# Nanobody variants against a Flavobacterium DUF4907 protein

The target was a DUF4907 domain-containing protein from Flavobacterium, and the binder was a 120-residue nanobody.

Target sequence: MTTTNINTNSFWNFFQKLFLGSKQLQIVALVLFTTLFIACNKQPNTTLASIKTPTGWGYTISHNDKIIIKQSIIPVIDKNVSFRSEKDALKVGQLVIEKLNNNLSPTITKNDLNLLSIQL

Starting design: QVQLQESGGGLVQPGGSLRLSCAASGFTFDDYFMSWVRQAPGEGREWVSAIFASGGPAFYAKSVKGRFTIARDNVKNTLYLLMDSLKSDDTAVYYCAKQSDDGAGPLDSWGQGTQVTVSS

Modelled complex:
């Protein structure tokens, strides 16, 4: 029962109480807690916000409180119209951020709109 | 009429450096996200780098990050690509390109390109 120099047993005692009650709940709680840290540790230098336009919705991406991308219309399509909903605008804006964070072209394609199920 | 004119390409040895320039006219240069794209022989176009209208943060493809620097001069309506530590894989025609809308829409305009050849 006595173990030599194992700080892992401190973690074992900590988890023993939680794991005996509900393993899936404990795992979900850890995932939620870590996802909260990811959300709170969101890059402070890059933020996404919705904007209202005359024909619907758009988004802005800001870096250090300076707008660097303003998307006022749905990209790709021939019409000069905004997104139908705030949710759709933010879905596209989030994809642009993910592309930039992954060293990919920020350009939105027709396929991107289809995969995001953007209402046209 | 949108006009983009690339220059500054040439033949260099591996490890060498080049500075590409792109003179822009026929549009409000400082309203647009600008990109460099390259096309190697027998390959499709590859996004290289992008810089926001205000000259904010620059973004790079993984293959060039740390070696290439994009910059813009909104007074002279000129886009630059400073290329250091060149490798044979960087051999391509380099194009500067303009976004089609005020955000992250498709690239719709580019010049005739400038050839960069890296060979020993």
């Amino acid at each position: 029962m006595t173990t030599t120099n194992i700080n892992t047993n401190s973690f074992w005692n900590f988890f023993q109480k939680l794991f005996l009650g509900s393993k899936q709940l404990q795992i979900v709680a850890l995932v939620l807690f870590t996802t909260l840290f990811i959300a709170c540790n969101k890059q402070p230098n890059t933020t996404l916000a919705s904007i209202k336009t005359p024909t619907g919705w758009g988004y802005t991406i800001s870096h250090n409180d300076k707008i660097i991308i303003k998307q006022s219309i749905i990209p790709v399509i021939d019409k000069n119209v905004s997104f139908r909903s705030e949710k759709d605008a933010l879905k596209v804006g989030q994809l642009v951020i993910e592309k930039l964070n992954n060293n990919l072209s920020p350009t939105i394609t027709k396929n991107d709109l289809n995969l995001l199920s953007i209402q046209l | 009429q949108v006009q983009l004119q690339e220059s500054g390409g040439g033949l260099v040895q591996p490890g060498g450096s080049l500075r590409l320039s792109c003179a822009a006219s026929g549009f409000t240069f400082d309203d647009y996200f600008m990109s460099w794209v390259r096309q190697a022989p027998g390959e499709g176009r590859e996004w290289v780098s992008a810089i926001f209208a205000s000259g904010g943060p620059a973004f790079y493809a993984k293959s060039v990050k740390g070696r290439f620097t994009i910059a813009r001069d909104n007074v002279k309506n000129t886009l630059y690509l400073l290329m250091d530590s060149l490798k044979s894989d960087d051999t391509a025609v380099y194009y500067c390109a303009k976004q089609s809308d005020d955000g992250a829409g498709p690239l719709d305009s580019w010049g005739q390109g400038t050839q960069v050849t890296v060979s020993s």

All structures and binding effects described here came from computation, not experiment. Numbering is sequential along each chain and follows no antibody scheme.

In the starting design, the binder's CDR2 lay against a largely hydrophobic patch: F52 met target I68, I69 and L100, F59 met target L100, P57 met target H63 and I68, and S54 met target K66. Framework W47 covered the target's N103–P106 loop, CDR1 F33 rested on target P106, and framework K65 hydrogen-bonded to target N103. In CDR3, D101 bonded to target Q71, A104 sat against target V96, and the binder's own P106 leaned on target V76.

Each mutant was built on, and compared with, the best design so far, called the template.

## 1. F59I+G105L

For F59I+G105L, the predicted direction of binding was sharply downward. Binder F59 had rested on target L100, while G105 in CDR3 had grazed target Q71, P75 and T107. The mutant could not be placed reliably. Leucine may have crowded the loop, or isoleucine may have covered less than the ring. The template stayed.

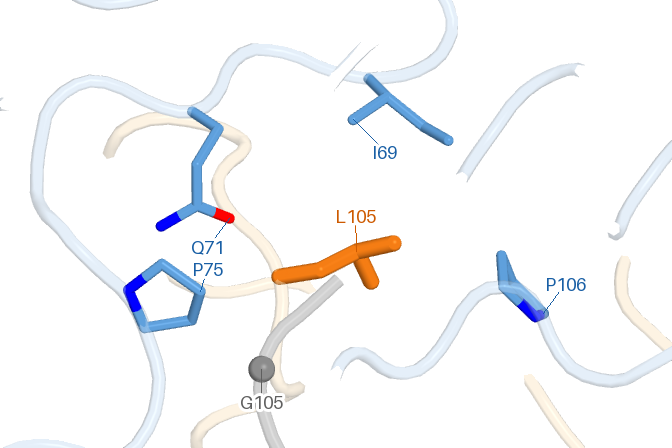
G105L near target I69, Q71, P75 and P106, with the old side chain gray, the new one orange and target residues blue. Dashes in these pictures mark polar contacts in a single prediction; only those that persist from model to model count as bonds in the text.

## 2. F52E+S54D

Our calculations indicated that F52E+S54D disfavored complex formation, and neither change was kept. No dependable pose emerged. Although aspartate at binder position 54 could in principle pair with target K66, glutamate at 52 put a charge where a ring had met target I68, I69 and L100, a plausible cost.

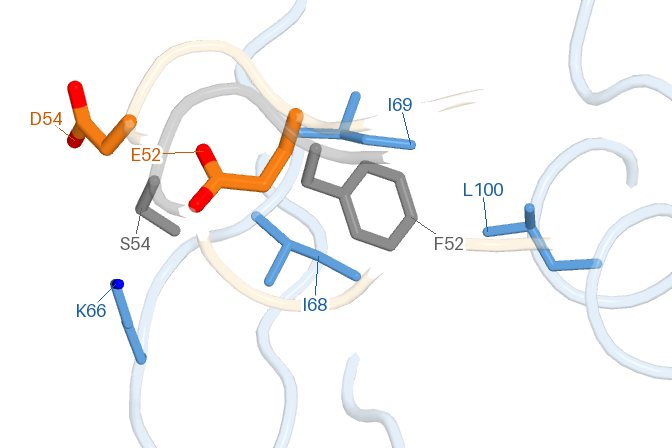
F52E+S54D beside target K66, I68, I69 and L100.

## 3. S54Y+L107F

When the binder took on S54Y+L107F, its predicted engagement was enhanced. Y54 only brushed target K66, against which serine had packed. In CDR3, F107 grazed target T107, whereas leucine had had no steady partner. Binder W47 lost its contact with target N103. These contacts did not explain the gain, but both changes entered the template.

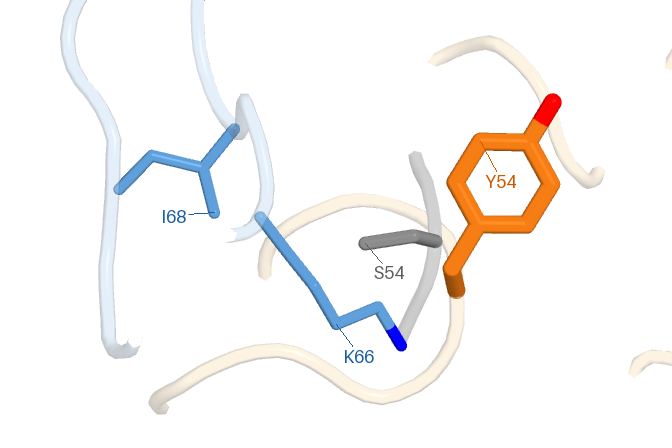
S54Y beside target K66 and I68.

## 4. P57R+D102Y

The P57R+D102Y mutant, modelled with the target, was seemingly a much weaker binder and was set aside. Binder P57 had touched target H63 and I68, and D102 in CDR3 had paired backbone to backbone with target K70. Bulkier residues might have disturbed the fit along that strand, but without a trustworthy pose the cause remained open.

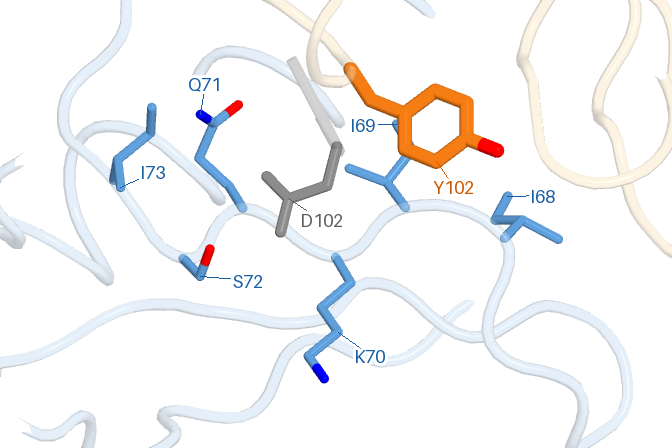
D102Y laid onto the earlier design's pose, alongside target I68 through I73.

## 5. F33H+A58P

The status of F33H+A58P was a large improvement in predicted affinity. Binder position 33 traded packing against target P106 for a hydrogen bond to the backbone of target I68. Position 58 in CDR2 had no steady contact before or after, though proline may have stiffened the loop. Nearby, binder F52 shifted from target L100 to P106, Y54 gained target I67 and I68, and P57 lost target I68. Neither change could be credited alone, and both were carried forward.

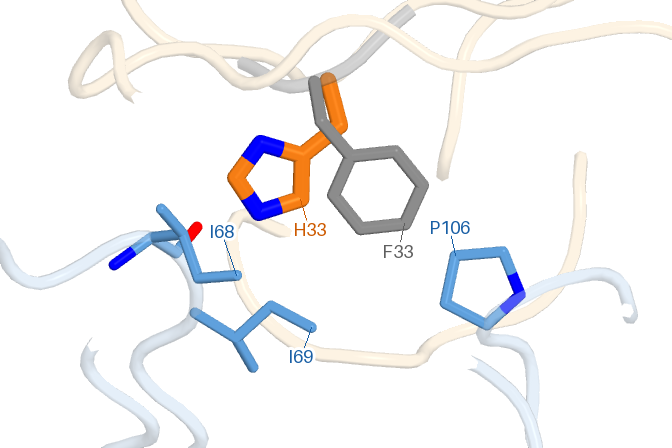
F33H with target I68, I69 and P106.

## 6. Q99H

Once Q99H was in place, the binder was predicted to hold the target more tightly. At the base of CDR3, glutamine had packed against target T107, while histidine only skimmed target P106 and T107. The contacts offered no explanation, though the ring may have supported the loop's shape. H99 joined the template.

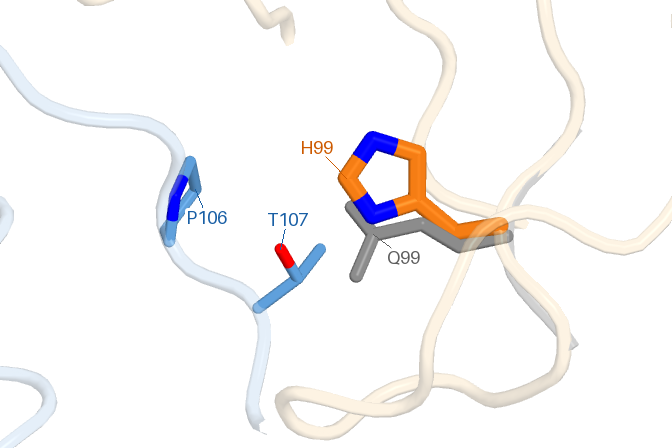
Q99H near target P106 and T107.

## 7. P57W+A104Q

For P57W+A104Q, computed binding moved steeply downward, so the template stood. Binder W57 added target I68, and Q104 added target I69 while keeping its backbone bonds to target Q71 and I108. Elsewhere, binder A50 lost target P106, Y54 lost target I67, and Y60 lost its backbone bond to target N103. The larger side chains perhaps gained local contact by displacing the rest of the interface.

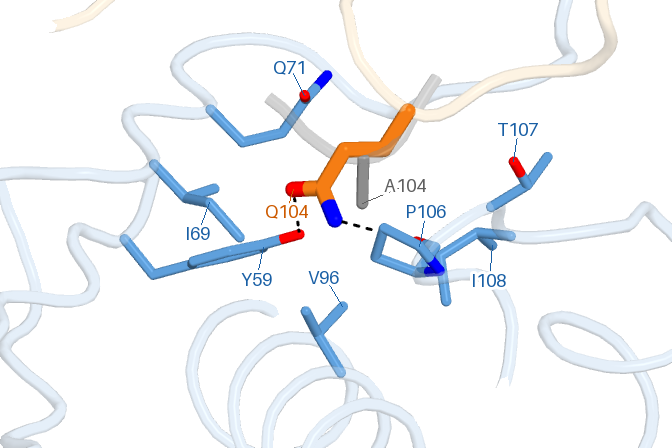
A104Q among target residues including I69, Q71, V96 and I108.

## 8. A104T+P106Y

Calculations indicated that A104T+P106Y disfavored the complex, and the pair was dropped. Binder T104 reached target I69 and P106, hydrogen-bonding to the latter's backbone, but gave up alanine's contact with target V96 and backbone bond to I108. Binder Y106 still met target V76. New CDR3 bonds to target Q71 and S72 apparently did not compensate, and binder A50 and F52 both left target P106.

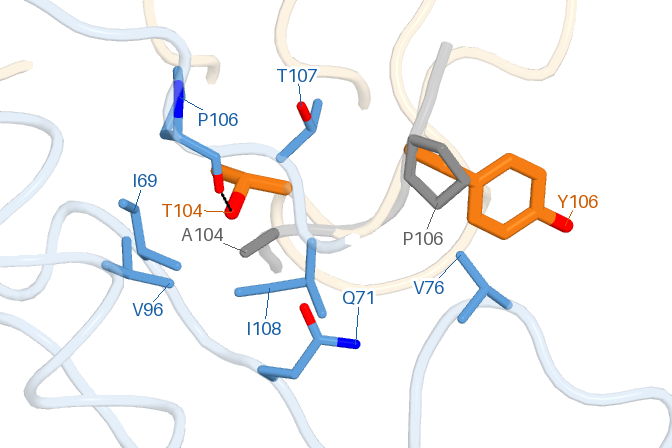
A104T+P106Y with target residues including I69, V76, V96 and I108.

## 9. P57H+D102W

With P57H+D102W, the binder's expected engagement was severely impaired. H57 added a hydrogen bond to target H63 and contact with target I68, and W102 preserved the backbone pairing with target K70. Binder Y54 lost target K70, which seemed too little to explain the fall. Losing proline's rigidity or aspartate's charge may have mattered. Neither change was retained.

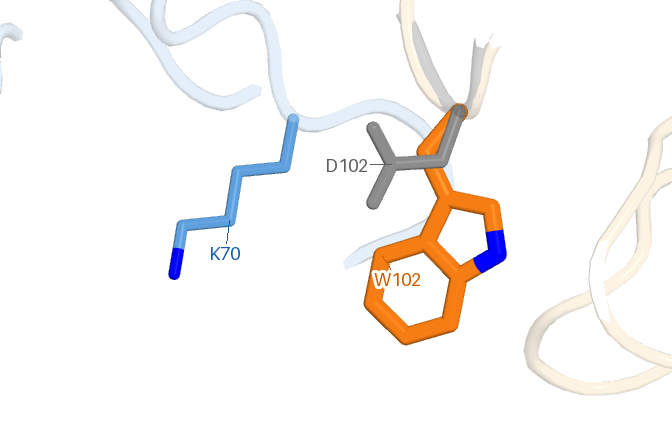
D102W beside target K70.

## 10. F52E+A104L

Modelled in complex, the F52E+A104L mutant appeared a far weaker binder, had no reliable pose and was discarded. Binder F52 had covered target I68, I69 and P106, a nonpolar surface ill suited to glutamate. Leucine may also have been too large for alanine's place against target V96.

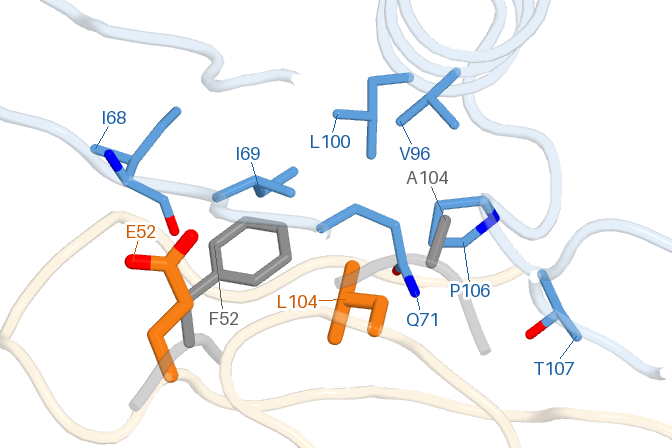
F52E+A104L with target residues including I68, I69, V96 and P106.

## 11. F52W

For F52W, predicted affinity was diminished versus the template. Tryptophan kept the contacts with target I68, I69 and P106 and added L100, but binder A50 lost target P106 and Y54 lost target I68. Despite some gains elsewhere, the larger ring probably unsettled its neighbours. Phenylalanine stayed.

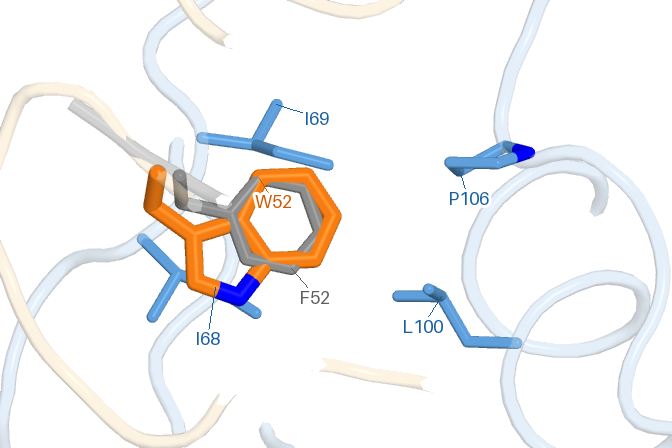
F52W against target I68, I69, L100 and P106.

## 12. P57Y+A104H

Once P57Y+A104H was introduced, the binder was predicted to hold the target far more loosely. Aromatic rings replaced compact residues that had faced target H63 and V96, respectively. Crowding was plausible, although the pose was too uncertain to show it. The template was unchanged.

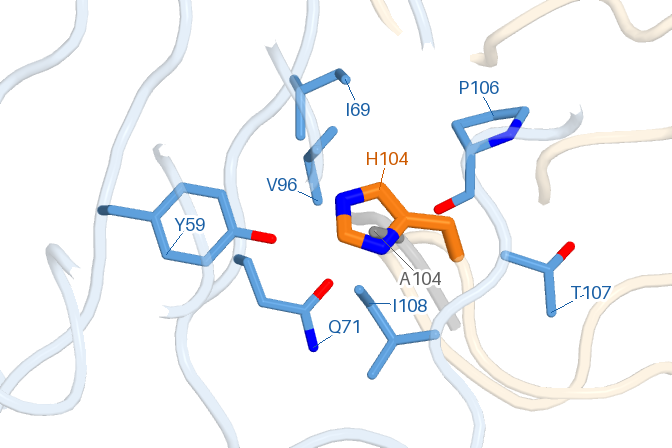
A104H among target residues including Y59, I69, Q71 and V96.

## 13. G103T

For G103T, the modelled direction of binding was strongly downward. This CDR3 glycine had bonded through its backbone to that of target K70, and the mutant found no convincing pose. Branched threonine may have lacked the room or backbone freedom for that pairing. Glycine was kept.

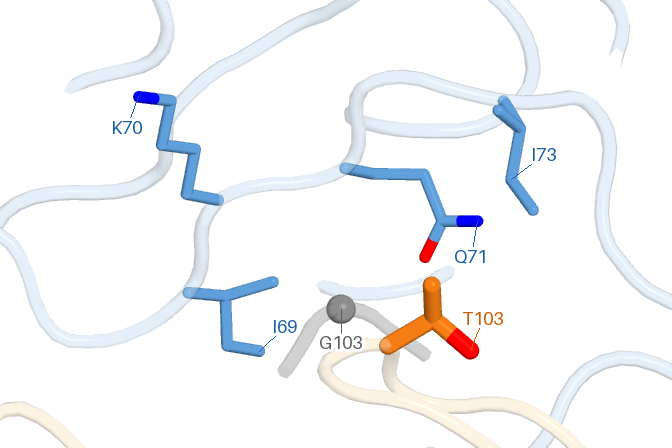
G103T near target I69, K70, Q71 and I73.

## 14. G103Y+P106K

Our calculations indicated that G103Y+P106K heavily disfavored complex formation, leaving the pose unresolved and the template intact. Losing the glycine beside target K70 could have sufficed, as G103T suggested, but lysine also brought charge to a position facing nonpolar target V76.

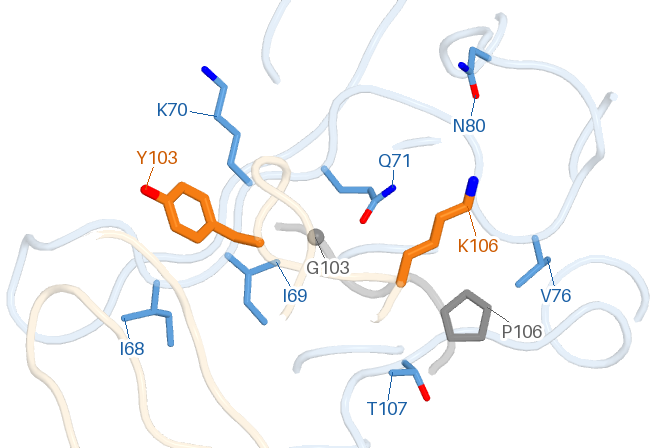
G103Y+P106K with target residues including K70, Q71, V76 and N80.

## 15. H33L+D102Y

When the binder took on H33L+D102Y, its predicted engagement was greatly impaired. In this template H33 only grazed target I68 and I69, whereas leucine packed against target P106. Binder F52 moved back from target P106 to L100, and Y54 lost target I67 and I68, undoing shifts seen with F33H+A58P. Binder Y102 kept the backbone bond to target K70. Either change could have been responsible, and both were dropped.

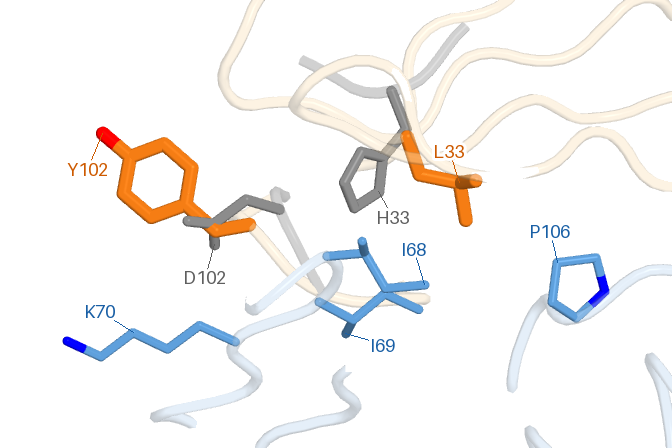
H33L+D102Y with target I68, I69, K70 and P106.

## 16. P57A+P106E

The modelled P57A+P106E mutant seemed a much weaker binder and was not kept. Binder A57 only brushed target H63 and I68, while E106 met target V76 and T109. Some packing was gained elsewhere, but backbone bonds from binder G103 to target K70 and from binder Y60 to target N103 disappeared. Removing the prolines may have loosened both loops.

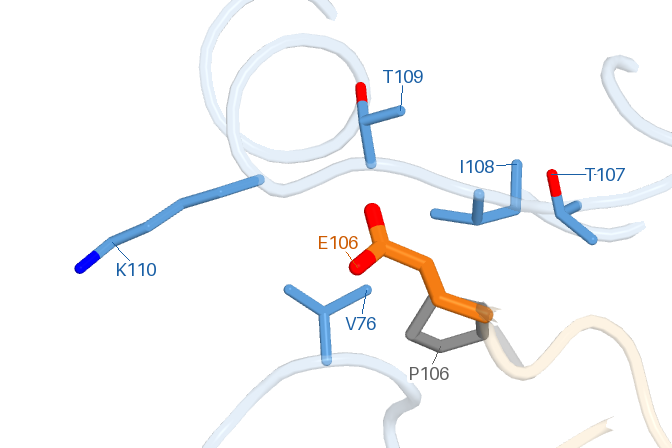
P106E near target V76 and T107 through K110.

## The final design and what the target favors

The best design was mutant 6, which carried F33H+S54Y+A58P+Q99H+L107F. It had a confidently modelled interface and was predicted to bind far better than the start.

Final sequence: QVQLQESGGGLVQPGGSLRLSCAASGFTFDDYHMSWVRQAPGEGREWVSAIFAYGGPPFYAKSVKGRFTIARDNVKNTLYLLMDSLKSDDTAVYYCAKHSDDGAGPFDSWGQGTQVTVSS

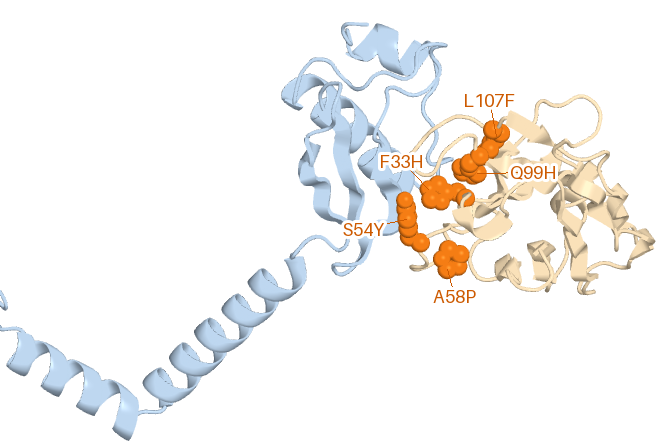
The whole final complex, with the target pale blue, the binder pale orange and side chains that differ from the start as orange spheres.

The predictions favored aromatic cover for the target's I67–I69 strand, L100 and N103–P106 loop, supplied by binder W47, F52, Y54 and F59. They also favored a close-fitting CDR3, with D101 bonded to target Q71, the D102 and G103 backbones paired with target K70, A104 against target V96 and I108, and P106 on target V76. Binder H99 helped on its own, whereas H33 with P58, and Y54 with F107, were supported only as pairs.

The clearest things to avoid in the binder were enlarging F52 to tryptophan and replacing G103. Charge at 52, larger residues at 104 or 105, aromatics at 102 and loss of proline at 57 or 106 also fared poorly, though always alongside another change. Overall, the predictions favored small residues where CDR3 approached the target backbone, and extra contacts from a bulkier side chain often came with losses elsewhere.